Editing a minibinder against an archaeal putative adenylate kinase

The target was a putative adenylate kinase from Archaea: MKVAITGTPGTGKSSVCEILKERYNIIHLNQLIDEKKLYTGIDSKRNALNVDIDALVDYVKHVPIKGTTIFEGHLAHHLPVDTVIVLRASPSKLRKRLASKGFGALKIQENVEAEALDVILVEAVEMNDRVHEIDTSERSIEEVAKCVIEIIEGTDKYKPGSLDWSEEVFR

The starting minibinder was: NFKNALIHMLEQMELFVKKFPEKQRKKYEKKIKKLIRDVENGIFSLQEIIDLMKALLEDAPDKESIQTKKVRKFLKLLKKIKKKQ

Here is the predicted structure of the unmutated complex.
């Protein structure tokens, strides 16, 4: 079973996967992209890799998996997986989390706007029929990991579309 | 960052129309790309974007999809902003 854990930077993807690595095989996409050179160049304005999505998708199609494998990253919902889990955070929580990680003000604002406008959720729903949504705003990392385990085990109680923070983009 | 928010909404409209019948999809894609350029250049009408969203909601093949509900939320938000102007 292939699972994607995606979400805006700052929603806790890596921290949740640190707990889940005891139970599932974890593939961190940023590490994979770097190690396998799955990029077409460097965006010097953003100090970021221009990820080769087609090459990444092709790699994931052909990767041998053992048991349940979780692909973690903000691009994970682009992958050919069986289930997509979108981690969400309120704009106010996201702003605080990104600031504590040392993000500059412009990058914080870009990510907060994208989260408030459901950018990753909408992309995920367009690309996969099996999408789940976990609000991390008031959940501990352990509680979020439990929600992920429930989804992998077949729960349908984390249906997408219940969160609306769009008015916060204009405050 | 009002312009950035409008661009994000319009980019989501590009995703929204992917499920439309091909003739309507091509029509709306062209209009959306023009509006994105207009917003980027600072030459846009909020009413034009509102009218686009109304038209998309009328022509949407699935009235109850998550994407359709999101377009309704954006439309209500933009109408509220325009009314305060």
């Amino acid at each position: 079973m292939k699972v994607a854990i995606t979400g805006t930077p700052g929603t806790g993807k890596s921290s949740v996967c640190e707990i889940l690595k005891e139970r599932y095989n974890i593939i961190h996409l940023n590490q994979l992209i770097d190690e396998k050179k799955l990029y077409t160049g460097i965006d010097s304005k953003r100090n970021a890799l221009n990820v080769d999505i087609d090459a990444l998708v092709d790699y994931v199609k052909h990767v041998p998996i053992k048991g349940t494998t979780i692909f973690e990253g903000h691009l994970a919902h682009h992958l050919p997986v069986d289930t997509v889990i979108v981690l969400r955070a309120s704009p106010s929580k996201l702003r605080k989390r990104l600031a504590s990680k040392g993000f500059g003000a412009l990058k914080i604002q870009e990510n907060v706007e994208a989260e408030a406008l459901d950018v990753i959720l909408v992309e995920a729903v367009e690309m996969n029929d099996r999408v789940h949504e976990i609000d991390t705003s008031e959940r501990s990392i352990e509680e979020v990991a439990k929600c992920v385990i429930e989804i992998i085990e077949g729960t349908d109680k984390y249906k997408p579309g219940s969160l609306d923070w769009s008015e916060e983009v204009f405050r | 960052n009002f312009k950035n928010a409008l661009i994000h909404m319009l980019e989501q409209m590009e995703l929204f129309v992917k499920k439309f019948p091909e003739k309507q999809r091509k029509k709306y894609e062209k209009k959306i790309k023009k509006l994105i350029r207009d917003v980027e250049n600072g030459i846009f009408s909020l009413q034009e974007i509102i009218d686009l969203m109304k038209a998309l909601l009328e022509d949407a093949p699935d009235k109850e999809s998550i994407q359709t509900k999101k377009v309704r939320k954006f439309l209500k938000l933009l109408k509220k902003i325009k009314k305060k102007q």

Every structure here was predicted, and every verdict on binding was computed from those structures rather than measured.

Round 1 changed I to T at position 81, in the binder's fourth helix, and left the design about as likely to bind, by the model. The starting design could not be placed on the target with confidence, and in the variant T81 only grazed the target's F170. The starting design remained the current lead.

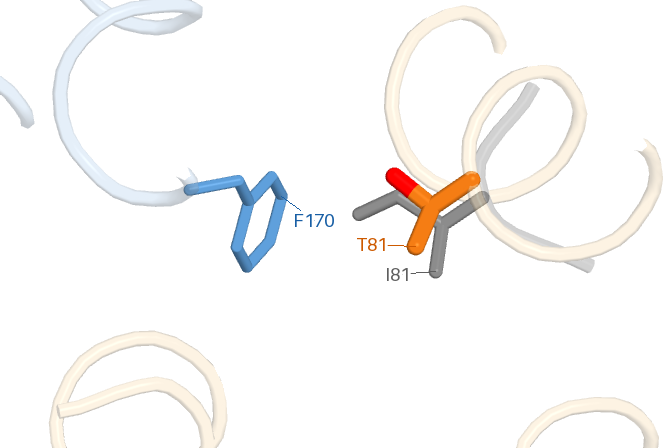
I to T at position 81 is shown near target F170, with the old side chain in gray, the new one in orange and the target in blue. Here and below, any dashes link polar atoms that lie close in one sampled model; some don't hold up in repeat predictions, and the text doesn't count them.

Round 2 paired A to V at position 5, in the first helix, with I to H at position 81. The model rated this design more likely to bind, and it became the current lead. Where there had been no reliable pose, V5 now rested against the target's E113, V169 and F170, and H81 also met F170. Valine's extra methyl groups plausibly suited this largely hydrophobic patch, though either edit could have supplied the gain.

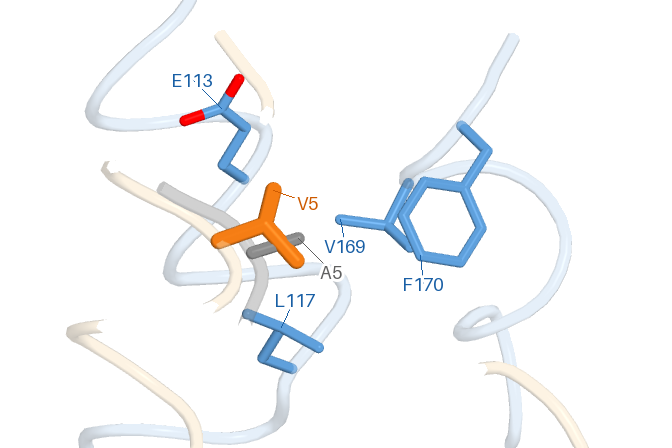
A to V at position 5 is shown with target E113, L117, V169 and F170.

Round 3 tried V to Y at position 5, which made predicted binding far less likely. Valine had fitted against the target's E113, V169 and F170, but with tyrosine the binder had no dependable placement. The ring was probably too large for the space. V5 stayed.

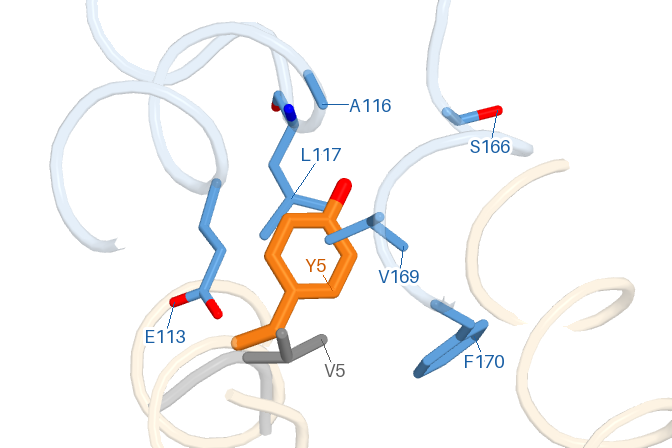
V to Y at position 5 is laid onto the earlier design's pose, among target residues including E113, L117, V169 and F170.

Round 4 combined N to S at position 4 with I to M at position 66, and the modelled chance of binding hardly moved. In the first helix, S4 formed a hydrogen bond to the target's E113, which N4 had only brushed. In the fourth, M66 kept isoleucine's contact with target P160 and extended to L121, V122, V125 and G161. The added contacts brought no clear benefit, and neither edit was kept.

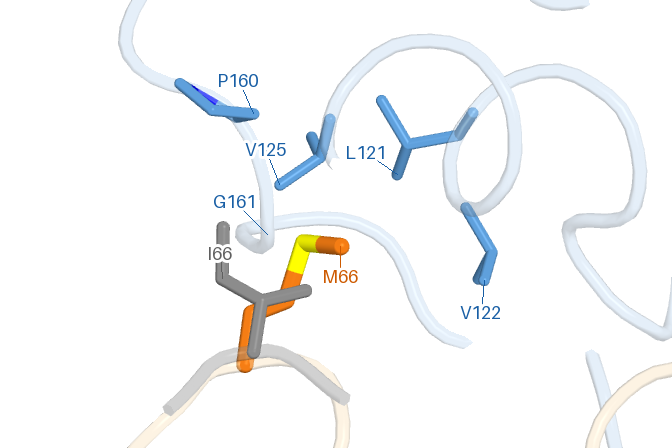
I to M at position 66 is shown with target L121, V122, V125, P160 and G161.

In round 5, M to W at position 9 and K to H at position 18 gave a design less likely to bind, by the model. From the first helix, M9 had leaned on the target's L117 and K18 had just reached its E126; afterwards the pose was uncertain. Crowding by tryptophan was one possible cause, but the edits were not tested apart. Both were dropped.

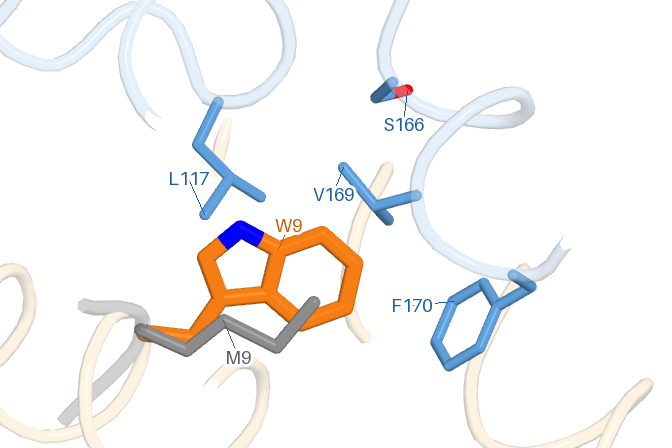
M to W at position 9 is shown with target L117, S166, V169 and F170.

Round 6 changed I to F at position 66, and the model judged binding more likely. Isoleucine had touched the target's P160, whereas phenylalanine lay across L121, V122, V125 and G161. Methionine had reached these residues without a gain, so a flat, rigid ring may have covered the hydrophobic surface better than a flexible chain. Elsewhere, binder V5 picked up target L117 as M9 lost it, and binder H8 met target V119. This became the current lead.

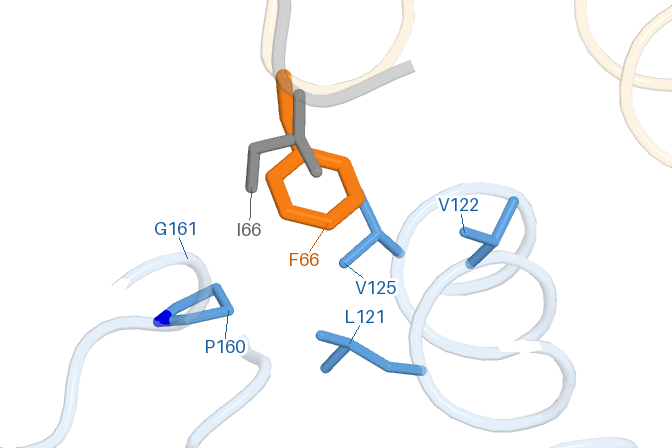
I to F at position 66 is shown with target L121, V122, V125, P160 and G161.

With K to A at position 73, round 7 produced a design far less likely to bind in the prediction. K73, in the fourth helix, had formed a salt bridge with the target's D164. Alanine offered neither the charge nor the reach, and the binder could no longer be placed reliably, suggesting that the pairing helped anchor it. The edit was discarded.

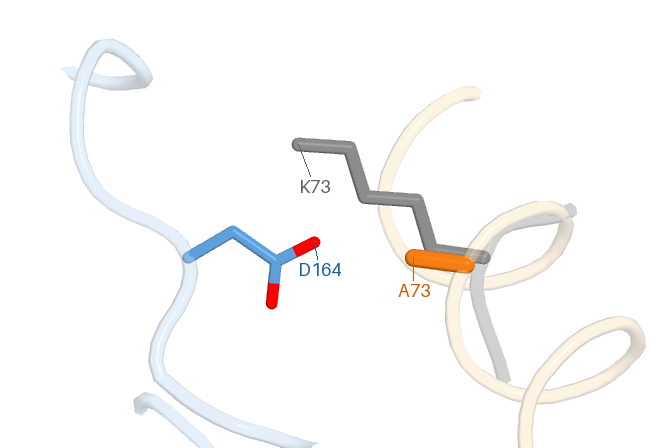
K to A at position 73 is shown beside target D164.

Round 8 brought N to R at position 4 and H to A at position 81, with little change in the predicted likelihood of binding. R4 turned a glancing contact with the target's E113 into a salt bridge and also lay against E110, while A81 gave up most of histidine's contact with target F170. A gain may have offset a loss, or neither may have mattered much. The current lead stood.

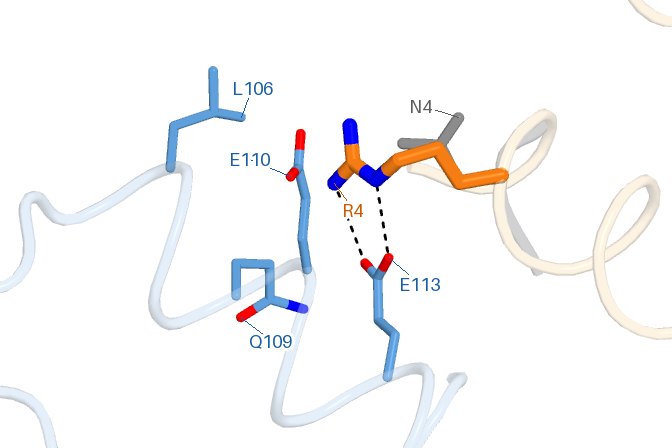
N to R at position 4 is shown with target L106, Q109, E110 and E113.

Round 9 changed L to F at position 15, in the first helix, and the model found the design less likely to bind. Leucine had rested on the target's E123; phenylalanine added E126 and M127, and binder N1 gained a contact with target E113. Those additions did not explain the decline, although a bulky nonpolar ring may have sat poorly between glutamates. L15 was retained.

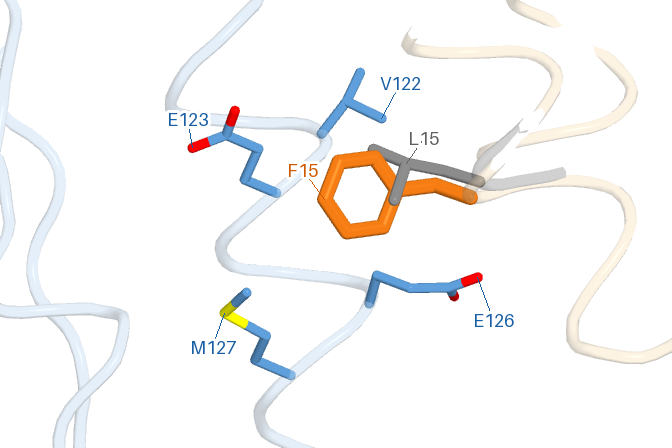
L to F at position 15 is shown with target V122, E123, E126 and M127.

Round 10's edit, F to Y at position 2, raised the modelled likelihood of binding and was carried forward. Both rings met the target's F170 from a loop at the start of the binder, and the new hydroxyl had no evident partner. Binder L78 now also reached F170, so the benefit may have come from a small shift in packing around that residue.

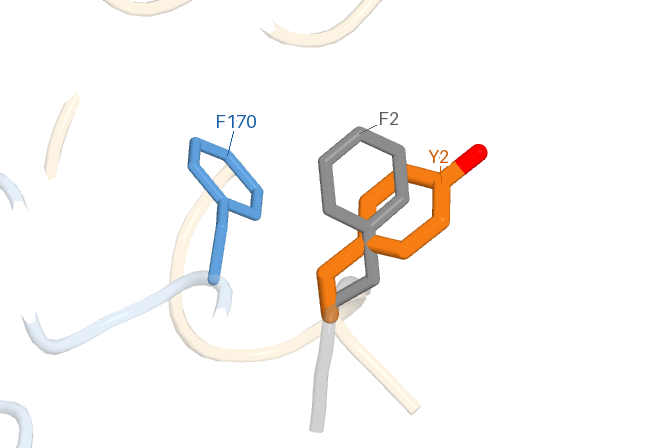
F to Y at position 2 is shown beside target F170.

Round 11 joined D to K at position 38 with K to R at position 73. The result was more likely to bind, by the model, and became the current lead. Position 38, in the second helix, had no consistent target contact before or after. R73 preserved the salt bridge to target D164, though not lysine's packing against it, and binder M9 gained contact with target F170 as L77 lost it. Arginine's broad charged group may have paired better, or K38 may have made the overall charge more favorable for this acidic site.

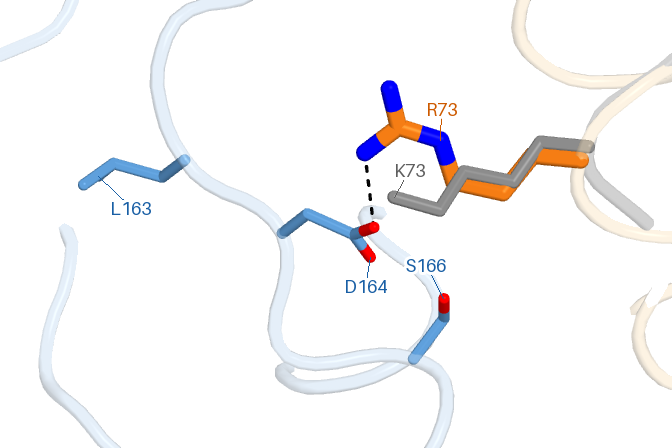
K to R at position 73 is shown with target L163, D164 and S166.

Round 12 made three edits in the first helix: H to L at position 8, Q to N at position 12 and K to H at position 19. Together they made predicted binding more likely, and all entered the current lead. L8 stayed against the target's A114 and L117, natural partners for leucine, and exchanged V119 for E113. N12 lost glutamine's hydrogen bond to the target's L117 backbone and most of its contact with V122. H19 pressed against and hydrogen-bonded to target E126, which lysine had scarcely reached. Binder N4 also gained a hydrogen bond to target E113, while F66 left target G161. No single edit could be credited.

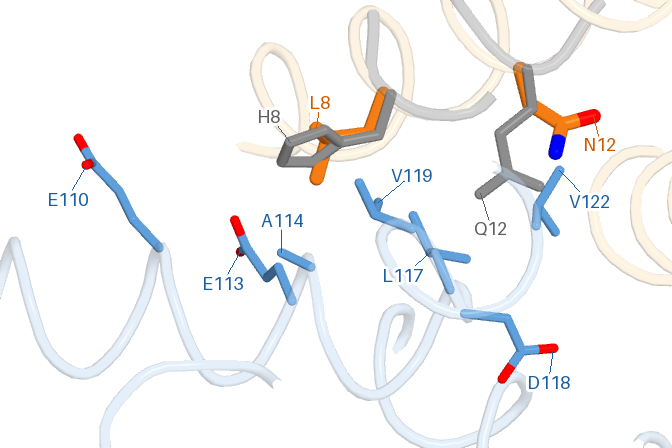
H to L at position 8 and Q to N at position 12 are shown with target residues including E113, A114, L117, V119 and V122.

Round 13 also made three edits: V to N at position 5, F to V at position 66 and R to Y at position 73. By the model, binding became far less likely. V5 had sat against the target's E113, V169 and F170, and F66 against L121, V122, V125 and P160. R73 had by then formed salt bridges to target D164 and E167 and a hydrogen bond to S166. The variant had no trustworthy pose, and added polarity, lost bulk or lost charge could each have contributed. None was kept.

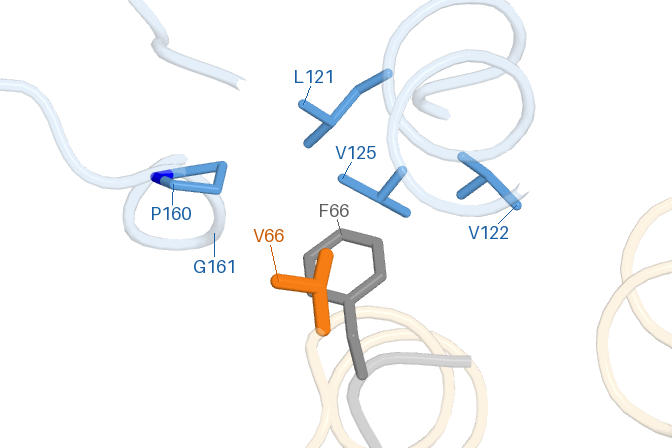
F to V at position 66 is shown with target L121, V122, V125, P160 and G161.

Round 14 tested H to F at position 19, which lowered the computed likelihood of binding. Phenylalanine still lay against the target's E126 but could not make histidine's hydrogen bond. Binder Q67 lost its own bond to E126 too, although F66 regained target G161. The glutamate seemed to need polar partners, and H19 stayed.

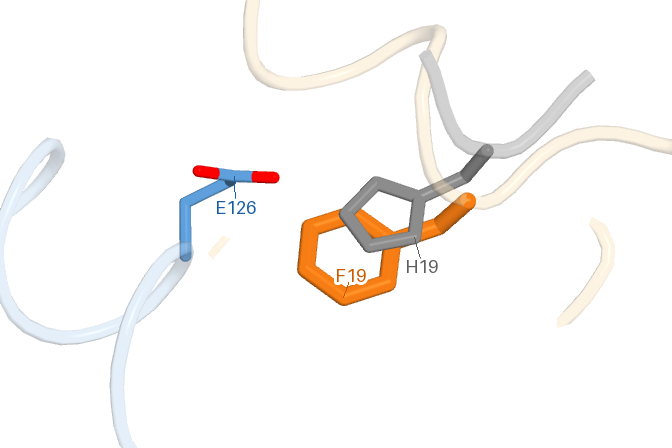
H to F at position 19 is shown beside target E126.

After L to I at position 15 in round 15, the model considered the design about equally likely to bind. The side chain's contacts moved from the target's E123 to V122 and E126. This position apparently tolerated a reshaped aliphatic group better than the larger ring tried earlier. The current lead kept leucine.

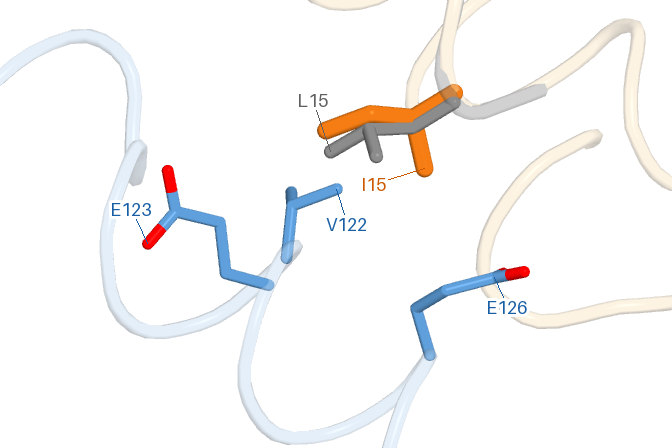
L to I at position 15 is shown with target V122, E123 and E126.

Round 16 combined F to Y at position 66 with Q to T at position 67, leaving the predicted chance of binding essentially level. Y66 held phenylalanine's contacts, added target G161 and hydrogen-bonded to D118. T67 maintained the bond to target E126 and also nestled against it. Binder N12 bonded to the target's L117 backbone, and both N12 and L15 settled against target V122, while H19 lost its packing on E126. More contacts again gave no clear advantage, and the edits were not adopted.

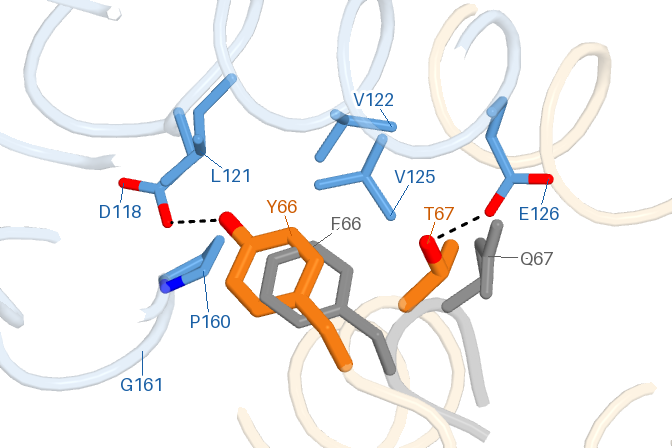
F to Y at position 66 and Q to T at position 67 are shown with target residues including D118, L121, V122, V125 and E126.

Round 17 paired N to L at position 4 with L to F at position 77, and the design was far less likely to bind, by the model. L4 lost the hydrogen bond to the target's E113, only skimming it and E110. F77, in the fourth helix, kept target S166 and E167 and added F170, but binder R73 lost its bond to S166 and L78 lost F170. New contacts from binder V5, N12 and F66 to target L117, V122 and G161, respectively, did not compensate. Lost polarity at position 4 or crowding at 77 may have been responsible, and both edits were dropped.

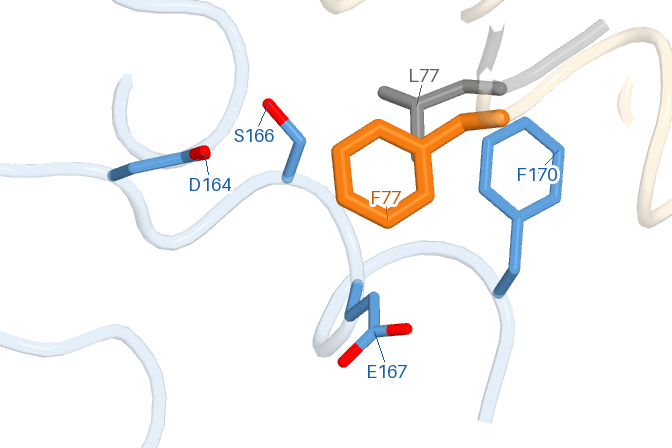
L to F at position 77 is shown with target D164, S166, E167 and F170.

The best design was the one from round 12, which had a confidently predicted interface and was far more likely to bind than the start, by the model. It carried the new residues Y2, V5, L8, N12, H19, K38, F66, R73 and H81.

Its sequence was: NYKNVLILMLENMELFVKHFPEKQRKKYEKKIKKLIRKVENGIFSLQEIIDLMKALLEDAPDKESFQTKKVRRFLKLLKKHKKKQ

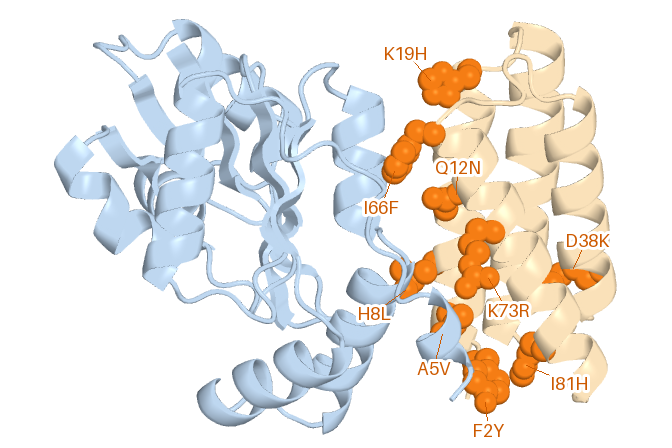
The whole final complex is shown with the target in pale blue, the binder in pale orange and the side chains that differ from the start as orange spheres.

Against this target, the predictions favored hydrophobic packing from the binder's first and fourth helices, bordered by polar and positive groups. Binder Y2, V5, M9, L78 and H81 gathered around target F170, while binder L8, M9 and F74 covered target L117. Single edits supported tyrosine over phenylalanine at position 2, compact valine over tyrosine at 5, and an aromatic ring at 66, facing target L121, V122 and V125.

For the target's acidic residues, the predictions favored a long positive side chain at position 73, opposite D164, and a hydrogen-bonding one at 19, opposite E126. Binder N4 and Q67 added hydrogen bonds to target E113 and E126, and binder K70 and K80, never edited, formed salt bridges to target D118 and E167. The choices to avoid, by the model, were large rings at positions 5 and 15, a nonpolar ring at 19 and loss of the charged side chain at 73. Leucine at 4, tryptophan at 9 and phenylalanine at 77 were also suspect, though each was tried only alongside another edit.